Client: The target is phosphohistidine phosphatase from Pseudoalteromonas luteoviolacea.

Target sequence: MKTLRLVRHAKSSWKDSSLDDFDRPLKPKGIARAGKLAATLGPLPDTQIVTSPAKRAIDTAKILHRGFAPKNDLLRCDALYTFDPESLIDAIMQCDECFNDICIVAHNPAITAVVNLLGAPNLNNVVTCGYVELSLNAYSWEQATTKKMNYIRHLFLD

Starting minibinder sequence: QSPLGILFGPFVFYLERMGDPNAKTLAAYIKAEDFDKALDLAVKLGKADILAKFAFTNILEEFVDDFPEDPELLKAKEQYKERMAQ

Here is the predicted structure of the unmutated complex.
């Protein structure tokens, strides 16, 4: 049994037009909501957090890491910096089999499309700091798109 | 005034990277500043393609939140919403 946790990064700012998209920062409201999400989900000592390297995603992941207090350090995954649902699915399917509980921090519109593909109840939108939990009853993450993947719950604060 | 003229930079960036040929066509219209064609296609895609809908609503809402006093951006949001409701 594997657990997949998908988190859309917290709310980010467009105010500094000199920044590339990769470098756009979180807004203060986004930082606060990420802290609230981490506190609500509790400690998760066995979760491996894997994040897009974009500033808004890695800063969200750092806040989650502080609240989840996992045994393992954050992992950065360049493939998670994508807006394409098929690319996000490929990244999930390529996760190391030694990880049985993974928390991925990534981007819309890919996250909304992927959670619905994996069994969520046709969510209209995964909001910033939106959390979706699924379980995979398989040995390998390669089976993520099969009927062995099941929706568990979602948590959208506010 | 075209509602997409306000949003062109962020929309083009996401549209070109969604892995969708129709999204790439929309980005090309925006880059060419063909904003009437871009709006028509954006509405058509939003009604037929859930990914294009998410890209527009997510970016548009974030921009309105960052620039709440910009009347042109508020007008663009309302025009898009009205046409999507038809």
């Amino acid at each position: 049994m594997k657990t997949l946790r998908l988190v859309r990064h917290a709310k980010s700012s467009w105010k500094d037009s000199s920044l590339d998209d990769f470098d756009r920062p979180l807004k203060p409201k986004g930082i606060a909501r990420a802290g609230k999400l981490a506190a609500t989900l509790g400690p998760l000592p066995d979760t491996q957090i894997v994040t897009s390297p974009a500033k808004r995603a890695i800063d969200t992941a750092k806040i989650l890491h502080r609240g989840f207090a996992p045994k393992n350090d954050l992992l950065r995954c360049d493939a998670l910096y994508t807006f394409d649902p098929e690319s996000l699915i490929d990244a999930i399917m390529q996760c190391d089999e030694c990880f049985n509980d993974i928390c991925i921090v990534a981007h819309n519109p890919a996250i909304t499309a992927v959670v619905n593909l994996l069994g969520a109840p046709n969510l209209n939108n995964v909001v910033t700091c939106g959390y979706v939990e699924l379980s995979l009853n398989a040995y390998s993450w390669e089976q993520a798109t099969t009927k062995k993947m099941n929706y568990i719950r979602h948590l959208f604060l506010d | 005034q075209s509602p997409l003229g306000i949003l062109f930079g962020p929309f083009v960036f996401y549209l070109e990277r969604m892995g969708d040929p129709n999204a790439k066509t929309l980005a090309a219209y925006i880059k060419a500043e063909d904003f009437d064609k871009a709006l028509d296609l954006a509405v058509k895609l939003g009604k037929a393609d859930i990914l294009a809908k998410f890209a527009f609503t997510n970016i548009l809402e974030e921009f309105v939140d960052d620039f709440p006093e910009d009347p042109e951006l508020l007008k663009a949001k309302e025009q898009y919403k009205e046409r999507m409701a038809q």

Consultant: The structures here are computed rather than measured, so every effect on binding is a prediction too.

Client: The first candidate is F67S. Binder F67 sits in a loop and only grazes target W14 and K15. True or false: relative to the start, F67S is predicted to favor binding.

Consultant: False; it is predicted to disfavor binding strongly, so the start stands. The serine variant has no reliably modelled position on the target. Such light contacts don't explain so large a loss, though the ring may help support the binder's own structure.

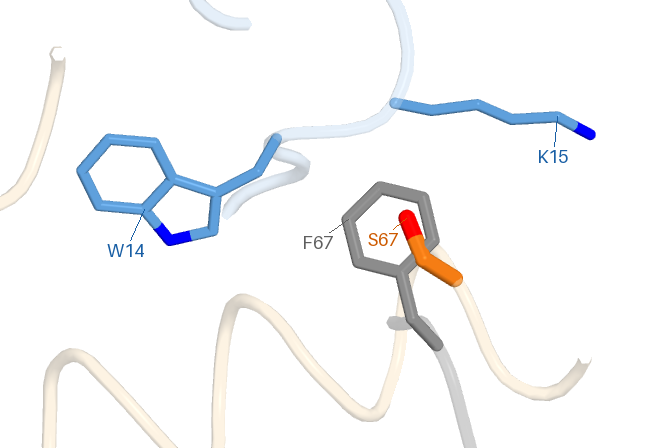
F67S beside target W14 and K15, with the old side chain gray, the new one orange and target residues blue. Throughout, dashed lines are the polar contacts of just the one model drawn; the text counts only contacts that most of the models share.

Client: In the binder's helix 1, P10 rests against target W14. Characterise the predicted binding outcome of P10G.

Consultant: Improved predicted binding, making this the best design so far. Glycine only brushes target W14, while binder I6 gains contact with target S17. Removing a rigid proline may let the helix settle more comfortably against the target.

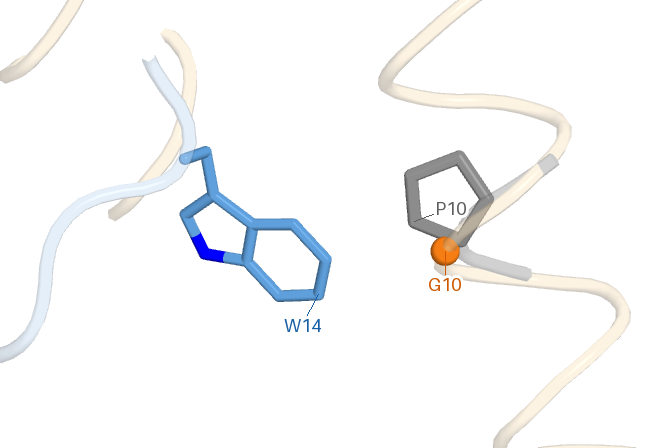
P10G beside target W14.

Client: With P10G carried forward, consider binder F63 in helix 4, which also lies against target W14. Is the F63V variant expected to bind worse than the best design so far?

Consultant: No, it's expected to bind better, and F63V is kept. Valine still meets target W14, and binder I6 now reaches that tryptophan as binder Y14 loses touch with it. A compact hydrophobic side chain probably lets the large ring fit more easily.

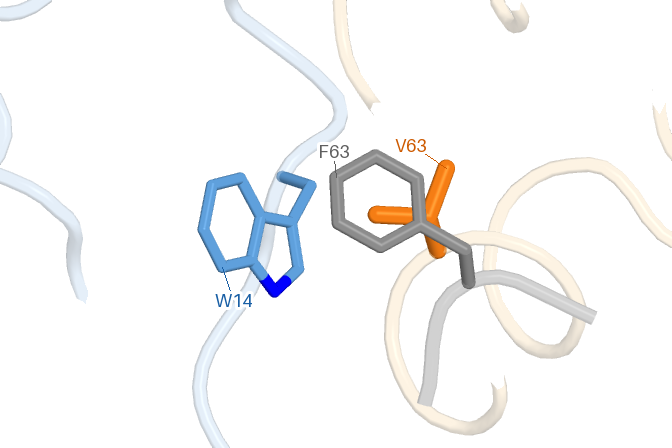
F63V beside target W14.

Client: V63M replaces that binder valine next to target W14. Sort it into one of three bins: predicted stronger binder, weaker binder, or no change.

Consultant: Predicted weaker binder, so valine stays. Methionine also touches target W14, but binder E62 stops packing against the ring. Like phenylalanine, methionine may be bulkier than this spot comfortably allows.

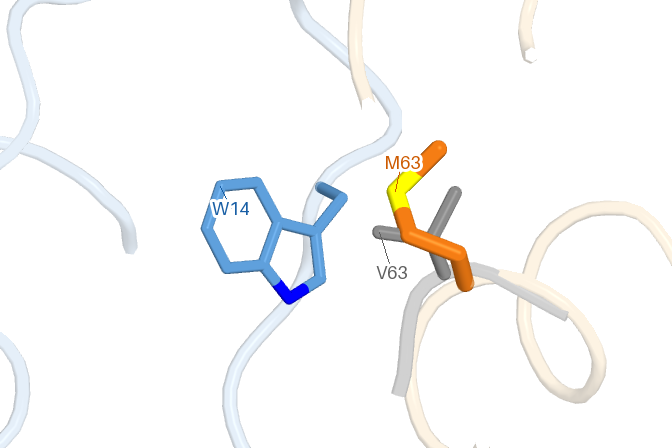
V63M beside target W14.

Client: Binder D65, in helix 4, leans on target K11 and forms salt bridges with K11 and K27. Is D65E predicted to make the binder stick better?

Consultant: No, predicted binding stays roughly where it was, and aspartate remains. Glutamate keeps those contacts and adds a bridge to target K29, while binder E62 loses its packing with target W14. Either acid seems to suit these lysines, and an extra surface salt bridge often adds little.

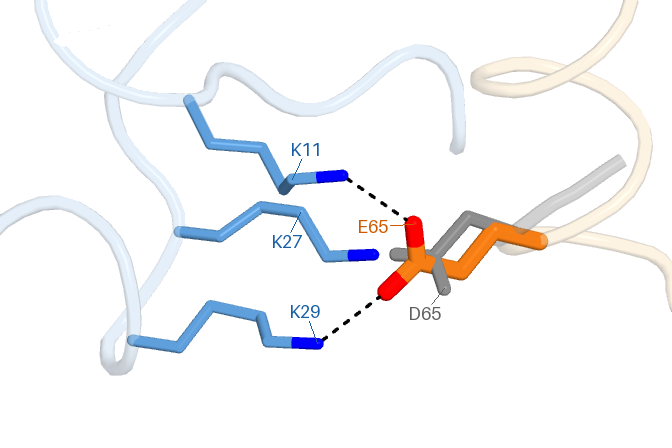
D65E with target K11, K27 and K29.

Client: Back to binder V63 and its contact with target W14. True or false: relative to the best design so far, V63D is predicted to favor binding.

Consultant: False; predicted binding is far worse, and the mutation is dropped. Aspartate touches and hydrogen-bonds to target W14 and forms a salt bridge with target K11. However, binder I59 loses target W14, and binder N58 loses its hydrogen bond to target N108. The new polar contacts probably cannot repay the cost of stripping water from a charge in a hydrophobic spot.

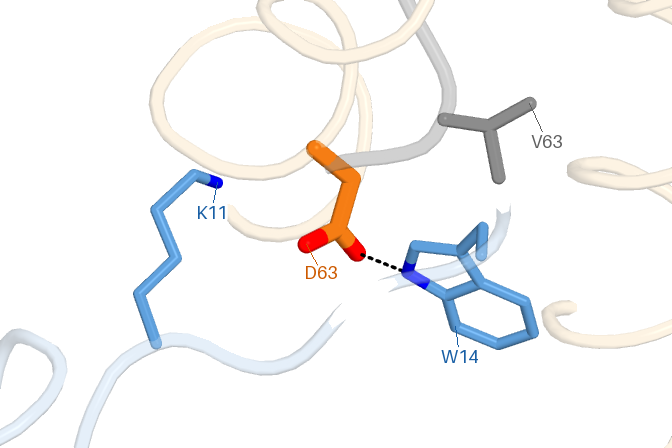
V63D with target K11 and W14.

Client: Binder I6, in helix 1, nestles against target W14 and S17. Characterise the predicted outcome of I6W.

Consultant: Severely impaired predicted binding, so isoleucine stays. The new tryptophan contacts target S17 but not W14. Further along the helix, binder Y14 loses its hydrogen bond to target R56, and binder M18 loses target P109. The bulky ring may displace helix 1, a cost that new contacts from helix 4 apparently cannot offset.

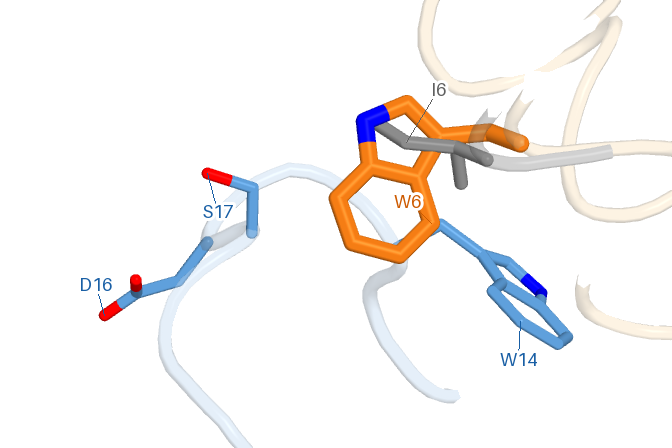
I6W with target W14, D16 and S17.

Client: Binder E62, in helix 4, forms a salt bridge with target R8, and both touches and hydrogen-bonds to target W14. Is the E62I variant expected to bind worse than the best design so far?

Consultant: Yes, far worse in the prediction, and it is set aside. Isoleucine still lies against target W14 but can make neither polar interaction, and binder Y14 loses its hydrogen bond to target R56. Hydrophobic contact alone seems insufficient here.

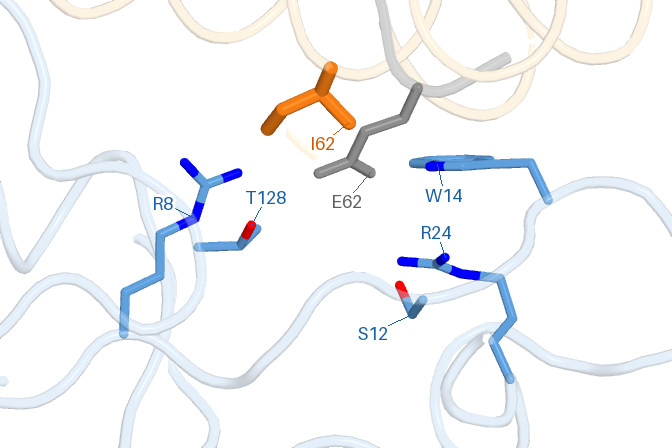
E62I with target R8, S12, W14, R24 and T128.

Client: E62K reverses the charge of that same glutamate, the partner of target R8 and W14. Which bin does the prediction put it in: stronger binder, weaker binder, or no change?

Consultant: A much weaker predicted binder, so glutamate stays. No dependable bound arrangement emerges, which leaves no contacts to interpret. Lysine would plausibly be repelled by target R8, and together with E62I this suggests that the negative charge matters.

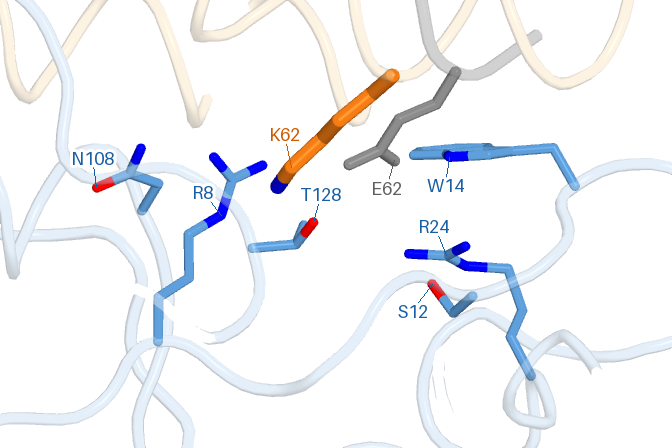
E62K with target R8, S12, W14, R24, N108 and T128.

Client: Binder R17, in helix 1, lies along target F83. Is R17G expected to make the binder hold the target more tightly?

Consultant: No, predicted binding is about the same, and arginine is retained. Glycine only skims target F83 and D84, while binder L51 and F54 lose target P85 and T112, respectively. The arginine side chain probably contributes little.

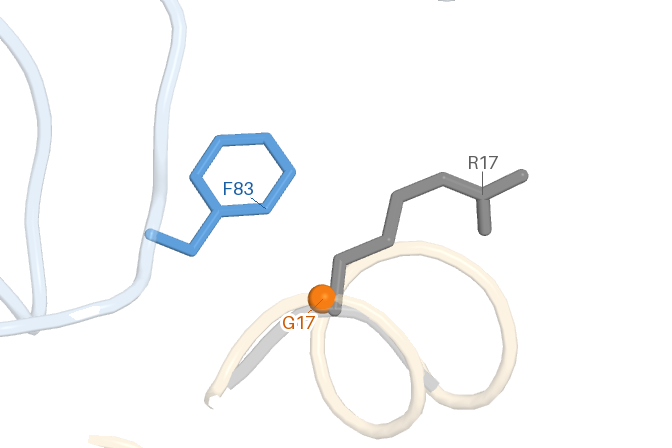
R17G beside target F83.

Client: Binder D66, in helix 4, hydrogen-bonds to the backbone of target W14, touches target K15 and forms a salt bridge with target K27. True or false: D66E is predicted to favor binding over the best design so far.

Consultant: False; predicted binding is essentially unaffected, so aspartate stays. Glutamate preserves those interactions and adds, on the target, a hydrogen bond to S13, packing with W14 and a bridge to K15. Meanwhile binder D65 loses its bridge to target K27, and binder F67 loses target K15, so gains and losses may cancel.

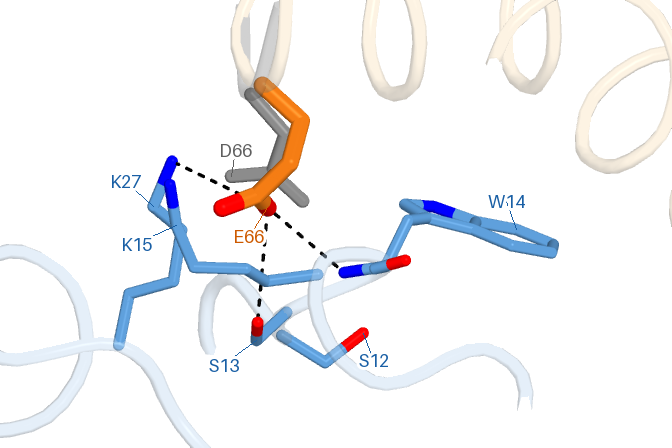
D66E with target S12, S13, W14, K15 and K27.

Client: Binder F54, in helix 4, sits against target T112 and N124. Characterise the predicted binding outcome of F54I.

Consultant: Greatly improved predicted binding, so F54I joins P10G/F63V in the best design so far. Isoleucine fits against target N108, P109 and T112. Binder M18, A55 and N58 gain contact with target F83, P109 and R8, respectively, although a hydrogen bond to target R56 and a salt bridge to target K11 disappear. The smaller, branched side chain likely lets helix 4 sit more snugly.

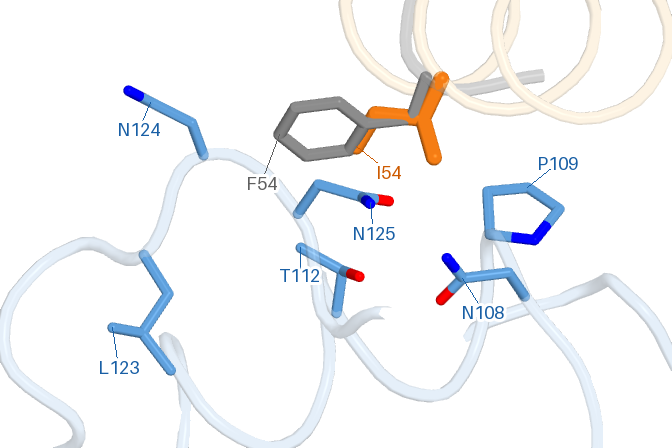
F54I with target N108, P109, T112, L123, N124 and N125.

Client: In that design, binder R17 still rests on target F83. Is the R17N variant predicted to be worse at binding?

Consultant: No, the predictions are comparable, and R17N is not carried forward. Asparagine also reaches target F83, while binder M18 trades target P109 for D84. As with glycine, the result suggests a tolerant position.

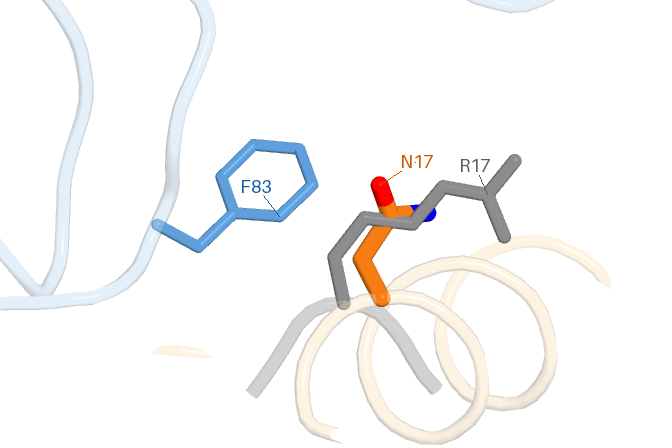
R17N beside target F83.

Client: Binder N22, in helix 2, has no persistent contact with the target. Sort N22D by its prediction: stronger binder, weaker binder, or no change.

Consultant: No real change in predicted binding, so asparagine stays. Aspartate makes no lasting contact either, and is probably too distant for its charge to matter. Binder I54 loses touch with target N108, at no evident cost.

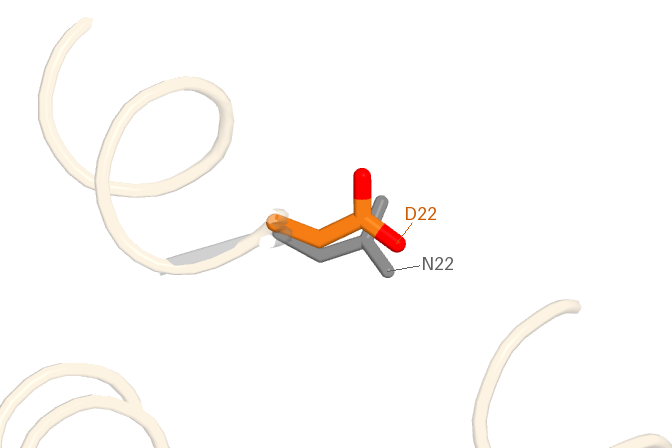
N22D, with no target residue near enough to be drawn.

Client: Binder D66 still engages the target's W14 backbone, K15 and K27. Is D66Y predicted to make this candidate stick better?

Consultant: No, it makes predicted binding worse and is dropped. Tyrosine spreads over target S13, W14, K15 and K27 and hydrogen-bonds to S13, but gives up the backbone hydrogen bond and the K27 salt bridge. Glutamate keeps both and is tolerated, so those interactions probably count for more than broad packing.

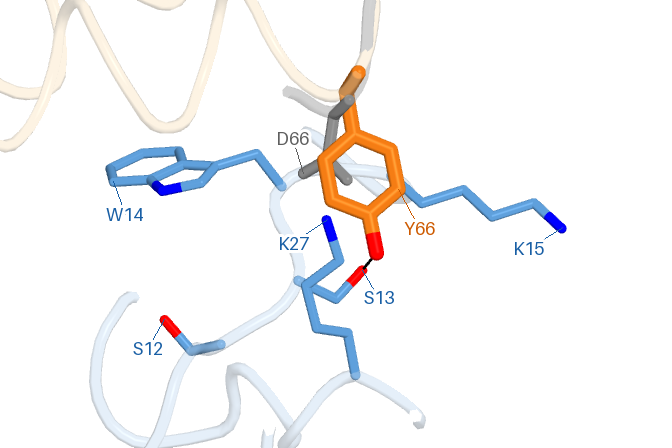
D66Y with target S12, S13, W14, K15 and K27.

Client: Binder N58, in helix 4, touches target R8 and hydrogen-bonds to target R8, N108 and N125. True or false: N58D is expected to favor binding relative to the best design so far.

Consultant: False; expected binding is about the same, and asparagine remains. Aspartate forms a salt bridge with target R8 and still hydrogen-bonds to N108 and N125. The similarly shaped side chains seem to serve the same network, with the cost of desolvating the charge perhaps offsetting the bridge.

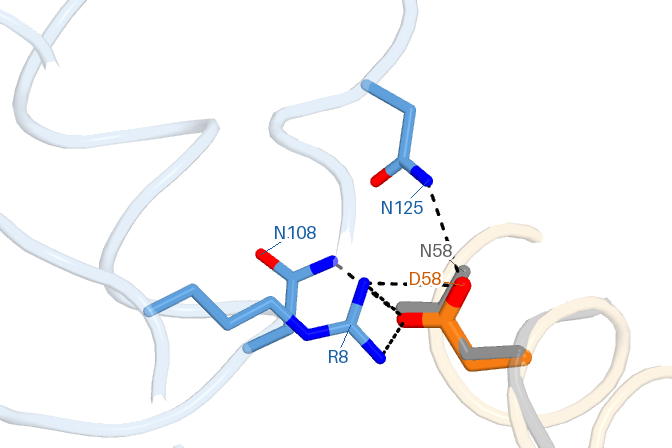
N58D with target R8, N108 and N125.

Client: Binder M18, in helix 1, contacts target F83 and P109. Characterise the predicted outcome of M18F.

Consultant: Essentially unchanged predicted binding, so methionine stays. Phenylalanine keeps target F83 and meets D84 in place of P109. Either hydrophobic side chain appears able to cover this patch.

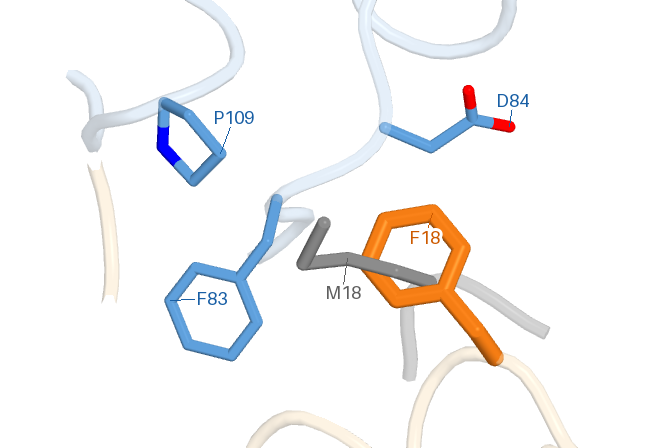
M18F with target F83, D84 and P109.

Client: Which design comes out best overall?

Consultant: P10G/F54I/F63V, which is predicted to bind far better than the start and has a confidently modelled interface.

Its sequence: QSPLGILFGGFVFYLERMGDPNAKTLAAYIKAEDFDKALDLAVKLGKADILAKIAFTNILEEVVDDFPEDPELLKAKEQYKERMAQ

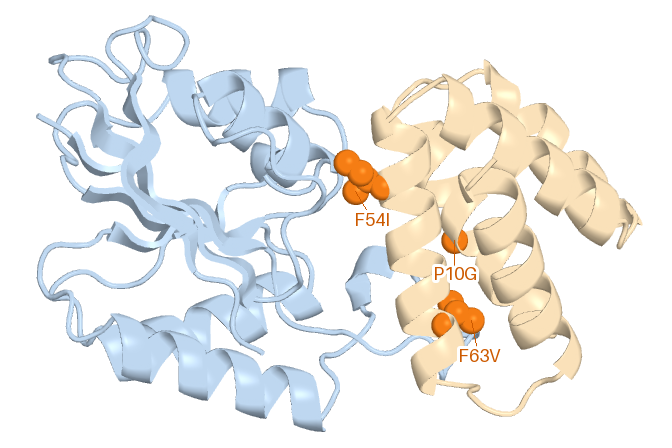
The whole final complex, with the target pale blue, the binder pale orange and the side chains that differ from the start as orange spheres.

Client: What does this target want from a binder?

Consultant: The predictions favor compact hydrophobic side chains on two patches. Binder I6, I59 and V63 gather around target W14, with glycine preferred to proline at nearby position 10. Binder L51, I54 and A55 cover the area around target P109, while binder F13, Y14 and M18 meet target F83. Of these, positions 13, 14, 51, 55 and 59 are supported only by their modelled contacts.

The predictions also favor acids facing the target's positively charged surroundings of W14: glutamate at binder position 62, and either acid at 65 and 66. Binder position 58 takes asparagine or aspartate to link target R8, N108 and N125. Binder F67 is worth keeping despite its modest contact, whereas positions 17, 18 and 22 tolerate the mutations considered.

On the binder, they argue against extra bulk at 6, 54 or 63, a negative charge at 63, and losing the acid at 62 or 66. Added contacts alone do not ensure better predicted binding, and every gain in this series comes with a smaller residue that seems to fit better.